Designing a nanobody against Mini-ribonuclease 3

The target is Mini-ribonuclease 3 from Eubacteriales.

Target sequence: MELFKNINADYKTLNSLALAFIGDTIFDLLTRGMIVAEGNAPVNKMHKKAKSIVNATSQSKMYSAIEDMLSEEELAVLKRGRNAKSHTSAKNQSIVDYRRATGVEALFGYLYLKGEYERIEELFNIGLNEIGEKNEEKTR

Starting nanobody, numbered sequentially along the chain: QVQLVESGGGLVQAEGSLRLSCLVSGDIFRSKAMGWYRQAPGKQREFVARIDSYGKTKYADSVRGRFTISKDNSKKTLYLQMGSLQPEDTAVYYCRLISFNSYWGQGTQVTVSS

All structures and binding effects here are computed predictions, untested by experiment.

1. What does D52S/R96Q/F100Y do to the starting baseline? The binder's Asp52 and Arg96 form salt bridges with target Arg119 and Glu133, respectively, and its Phe100 packs against target Met34, Glu121, Phe124 and Asn125. Predicted affinity is about the same, so the baseline stays. Both bridges disappear, Gln96 keeps a hydrogen bond to target Asn129, and Tyr100 packs only on Met34. New binder contacts with target Met69 and Leu70 may compensate.

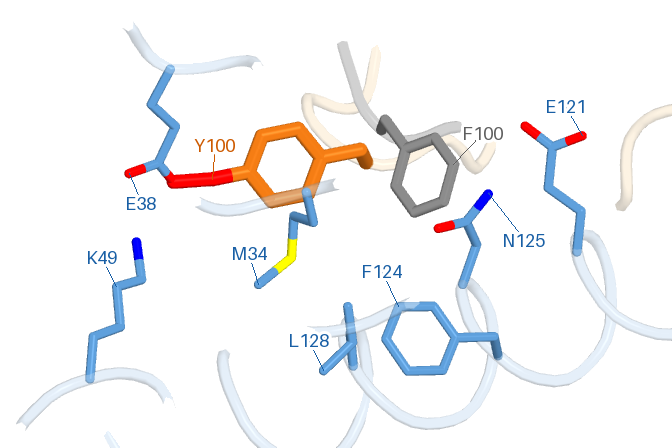
F100Y near target Met34, Glu121 and Phe124, with the old side chain gray, the new one orange and target residues blue. In every panel, a dashed line is a polar contact in that particular model; the text counts only contacts that most of the models share.

2. How does S31I/D52S/K56G fare? Ser31 in CDR1 rests on target Glu118, while Asp52 and Lys56 in CDR2 both touch target Met69. Predicted affinity decreases sharply. The variant has no reliable bound pose, so its contacts cannot tell us which substitution is responsible.

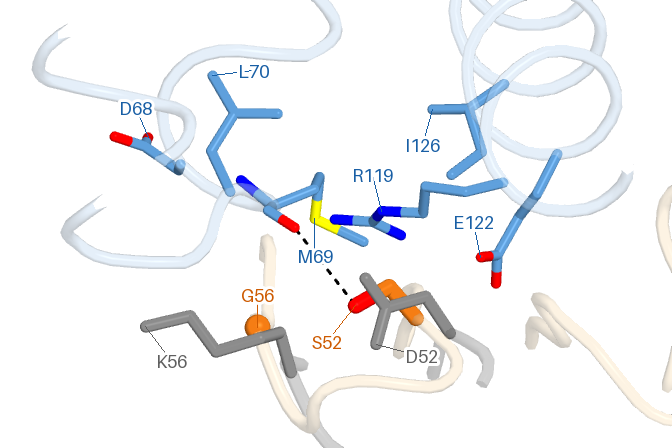
D52S/K56G near target Met69, Arg119 and Glu122.

3. What follows from K32Y/Y54I/S99W? The binder's Lys32 pairs with target Glu121, its Tyr54 hydrogen-bonds to target Glu74 and packs on Arg119, and its Ser99 grazes target Asn125. Predicted affinity decreases. Ile54 packs on target Ser71 and Arg119, but the two new aromatic rings hardly engage. They seem to add too little to offset the lost polar contacts.

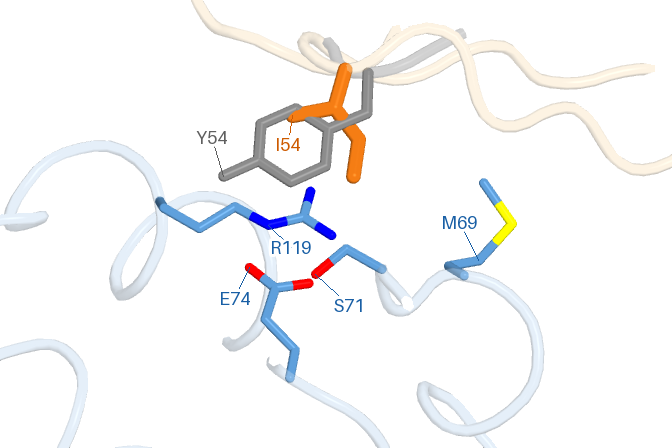
Y54I near target Ser71, Glu74 and Arg119.

4. What about K32R/D52N/S53T? The binder's Lys32 and Asp52 bridge to target Glu121 and Arg119, and its Ser53 bonds to target Glu122 through both backbone and side chain. There is a large decrease in predicted affinity, and no dependable pose. Threonine's extra methyl group might crowd the Glu122 contact, but this variant cannot isolate that effect.

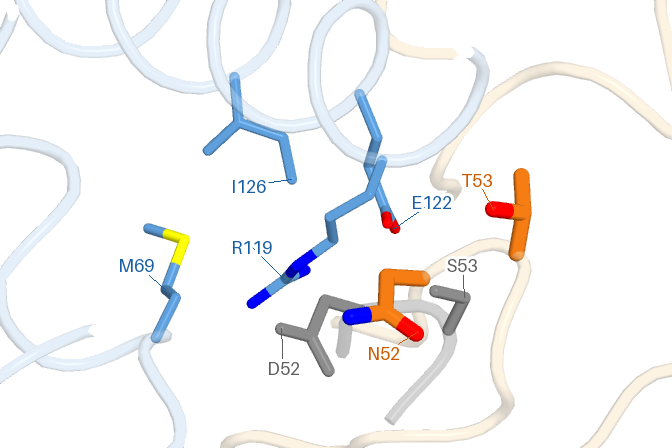
D52N/S53T near target Arg119 and Glu122.

5. How does R96Q/F100Y/S102N in CDR3 compare? Arg96 binds target Asn129 and Glu133, Phe100 lies against the target patch around Phe124, and Ser102 has no steady partner. Predicted affinity increases, making this the baseline. In a shifted pose, Asn102 hydrogen-bonds to target Asn129, Lys134 and Glu136, and Tyr100 adds a hydrogen bond to target Glu121. The binder's Ser99 and Trp104 also bond to Lys134 and Glu136, while its Lys32 loses its bridge. Asn102, whose amide both donates and accepts hydrogen bonds, is a plausible contributor, since the other two substitutions brought no gain alongside D52S in variant 1.

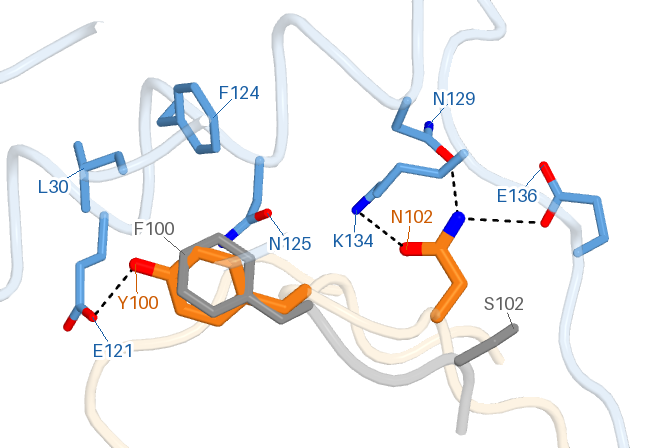
F100Y/S102N near target Glu121, Asn129, Lys134 and Glu136.

6. What happens with R50K/D52R/K58L in CDR2? Arg50 forms a salt bridge with target Glu130, Asp52 forms one with target Arg119, and Lys58 brushes target Met69. Predicted affinity decreases steeply, and the binder finds no convincing pose. Arg52 would put a bulky positive group beside Arg119, a possible cause, though the other substitutions may contribute.

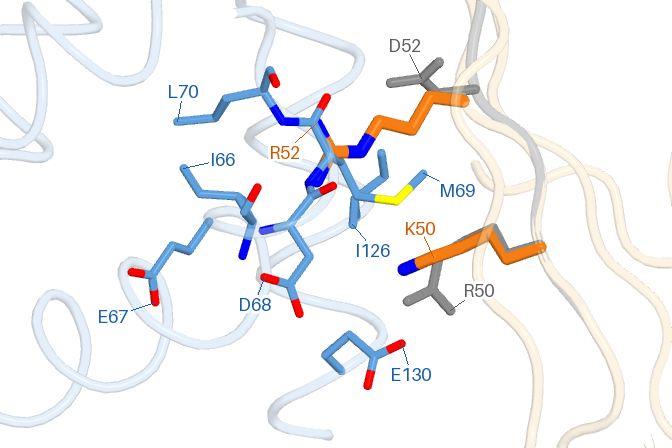
D52R/R50K overlaid on the baseline's pose, near target Met69, Ile126 and Glu130.

7. What is the effect of D52G/T57V/Y100A? The binder's Asp52 bridges to target Arg119, its Thr57 skims target Met69, and its Tyr100 contacts target Leu30, Met34, Glu121, Phe124 and Asn125. Predicted affinity holds roughly steady, and the baseline is kept. All three new residues make only faint contact, and the bonds to target Glu136 vanish. The contacts do not explain why so much loss is tolerated.

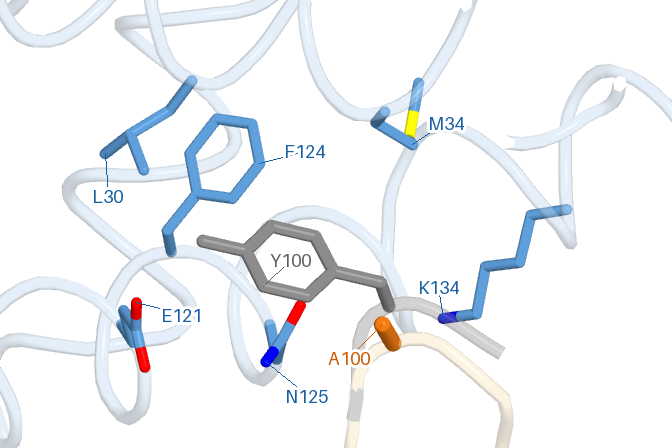
Y100A near target Leu30, Met34, Glu121 and Phe124.

8. Does K56A alone change anything? The binder's Lys56 packs against target Met69. Predicted affinity is essentially unchanged, so Lys56 stays. Alanine still reaches Met69, suggesting that lysine's long chain and charge contribute little.

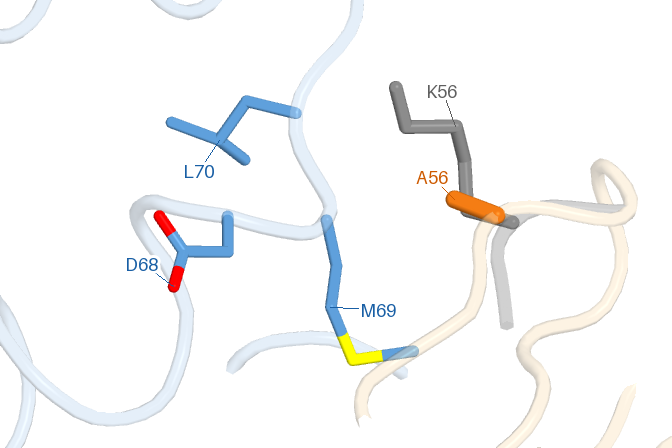
K56A near target Asp68, Met69 and Leu70.

9. And S31T? The binder's Ser31 sits against target Glu118. No clear change in predicted affinity results, and serine is retained. Threonine makes the same contact, so its added methyl group apparently finds nothing useful to do.

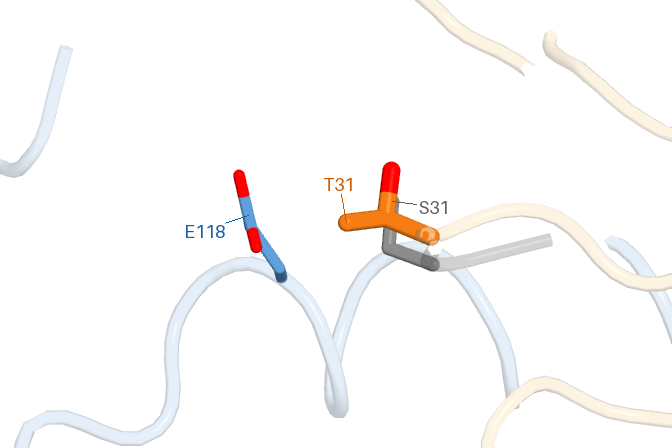
S31T beside target Glu118.

10. Where does K56G lead? Again the substitution replaces the binder lysine lying on target Met69. Predicted affinity increases, and Gly56 joins the baseline. Glycine scarcely touches Met69, but the binder's Lys58 now packs there and hydrogen-bonds to the backbone of target Ser64. Because alanine gave no gain, glycine's backbone freedom or complete lack of a side chain may be what lets CDR2 settle.

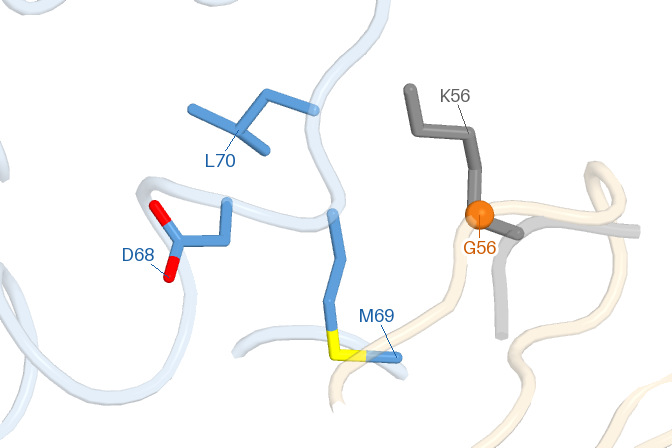
K56G near target Asp68, Met69 and Leu70.

11. What comes of S53N/G56Y/N101L? The binder's Ser53 bonds twice to target Glu122, its Gly56 lies lightly on target Met69, and its Asn101 hydrogen-bonds to target Glu137. Predicted affinity decreases greatly. Tyr56 packs on target Met69, Leu70 and Ser71, but Asn53 keeps only the backbone bond and Leu101 has no stable partner. The binder's Ala33 and Tyr100 also lose their bonds to Glu122 and Glu121. Extra packing seems a poor exchange for these hydrogen bonds.

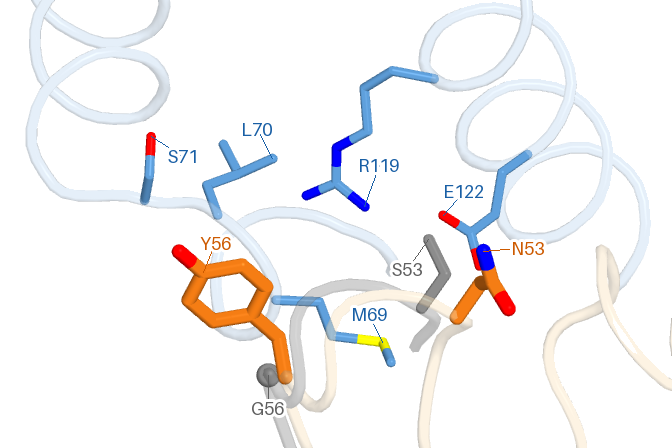
G56Y/S53N near target Met69, Leu70, Ser71 and Glu122.

12. What does D52S do by itself? The binder's Asp52 touches target Met69 and bridges to Arg119, although it sits near the like-charged Glu122. Predicted affinity decreases. Ser52 keeps only the Met69 contact, while the binder's Tyr54 leaves Arg119 and its Lys58 releases target Ser64. In this setting, the bridge and the contacts around it probably outweigh relief from charge repulsion.

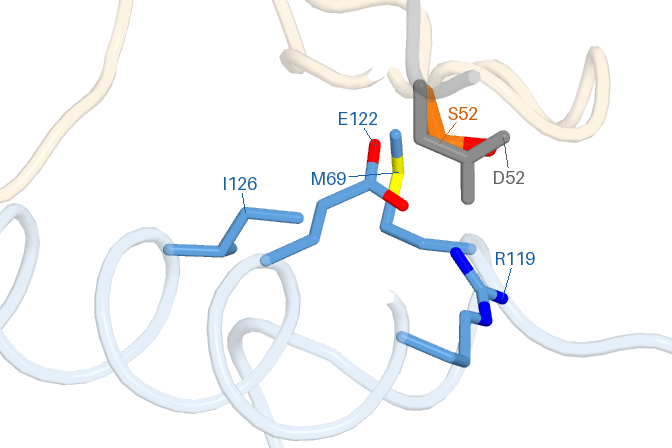
D52S near target Met69, Arg119 and Glu122.

13. How does the binder respond to A33P/G56K/Y103H? Ala33 in CDR1 makes a backbone hydrogen bond to target Glu122 and packs on Ile126, Gly56 grazes target Met69, and Tyr103 in CDR3 rests on target Glu137 and Thr139. The decrease in predicted affinity is large. Pro33 still packs, but lacks the amide hydrogen to donate to Glu122. His103 makes no lasting contact, and Lys56 reverses an earlier gain, so all three may share the cost.

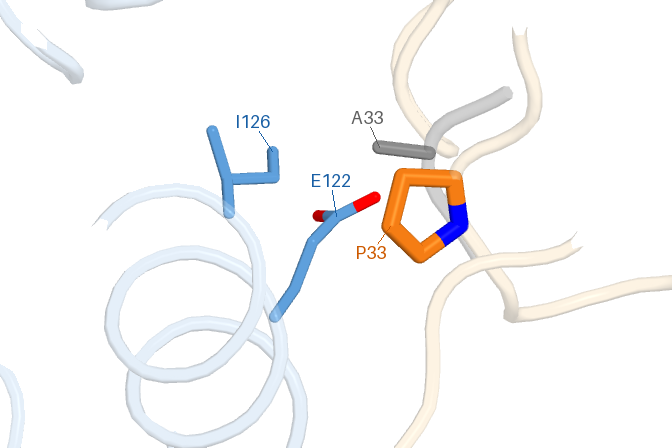
A33P near target Glu122 and Ile126.

14. What does K32R/D52S/Y54V bring? The binder's Lys32 now only brushes target Glu122, its Asp52 bridges to target Arg119, and its Tyr54 packs on that same arginine. Predicted affinity increases, and all three substitutions enter the baseline. Ser52 hydrogen-bonds to the backbone of target Met69, Val54 packs on target Leu70, Ser71 and Arg119, and Arg32 remains marginal. D52S alone was unfavorable, so its effect depends on its companions. Compact valine may let the loop move close enough for serine to bond.

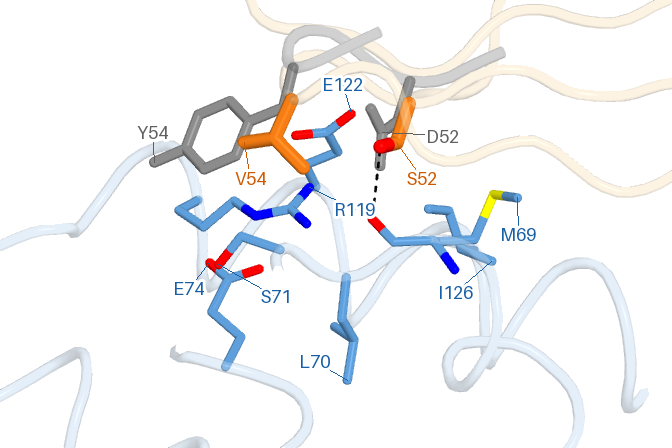
Y54V/D52S near target Met69, Leu70, Ser71 and Arg119.

15. What results from A33E/R50V/S53K? The binder's Ala33 and Ser53 both bond to target Glu122, and its Arg50 touches target Met69 and pairs with Glu130. Predicted affinity decreases dramatically, leaving no trustworthy pose. Likely reasons are that Glu33 brings a negative charge toward Glu122, Val50 cannot form a salt bridge, and Lys53 replaces a short hydroxyl with a long chain.

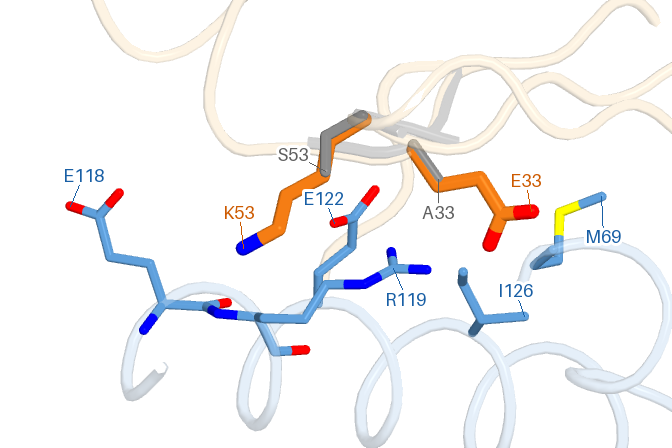
A33E/S53K overlaid on the baseline's pose, near target Glu122 and Ile126.

16. How does S52F/V54F/K58N turn out? The binder's Ser52 bonds to the backbone of target Met69, its Val54 sits against target Leu70, Ser71 and Arg119, and its Lys58 makes only glancing contacts. A large decrease in predicted affinity follows, without a credible pose. Tyrosine was accommodated at position 54 earlier, so the trouble may be a ring at 52, or two rings together.

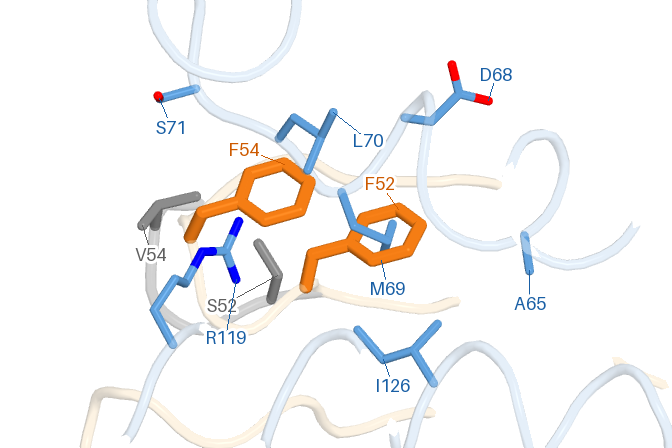
V54F/S52F overlaid on the baseline's pose, near target Met69, Leu70 and Arg119.

The best design is variant 14, carrying K32R/D52S/Y54V/K56G/R96Q/F100Y/S102N. Its modeled interface is confident, and its predicted affinity is far above that of the start.

Final sequence: QVQLVESGGGLVQAEGSLRLSCLVSGDIFRSRAMGWYRQAPGKQREFVARISSVGGTKYADSVRGRFTISKDNSKKTLYLQMGSLQPEDTAVYYCQLISYNNYWGQGTQVTVSS

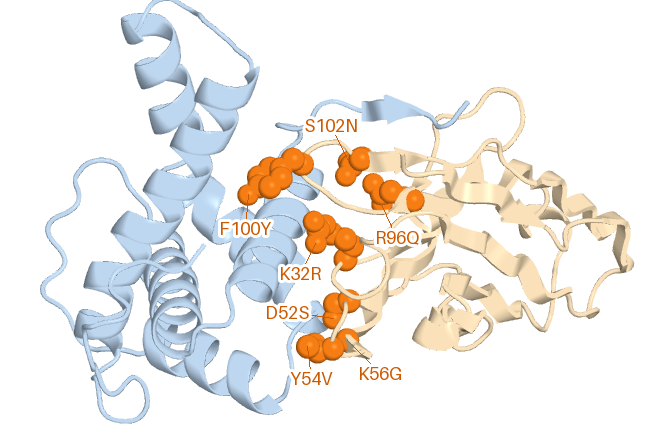
The final complex, with the target pale blue, the binder pale orange and side chains that differ from the start as orange spheres.

The predictions favor a compact CDR2 against target Asp68 through Ser71: serine at 52 together with valine at 54, and flexible glycine at 56. They also favor keeping the binder's small Ala33 and Ser53 bonded to target Glu122, and its positive Arg50 paired with target Glu130.

In CDR3, the models favor amide side chains, with Gln96 at target Asn129, Asn101 at Glu137, and Asn102 at Asn129, Lys134 and Glu136. The binder's Asn102 and framework Trp104 also pair backbone to backbone with the target's strand around Glu137. Hydrophobic Ile98 covers target Ile126, and Tyr100 lies against target Glu121 and Phe124, though one variant tolerated its loss.

The predictions argue against proline or an acid at binder position 33, bulky residues at 52, larger side chains at 53, and giving up Arg50. These warnings all come from combined substitutions, so each is tentative.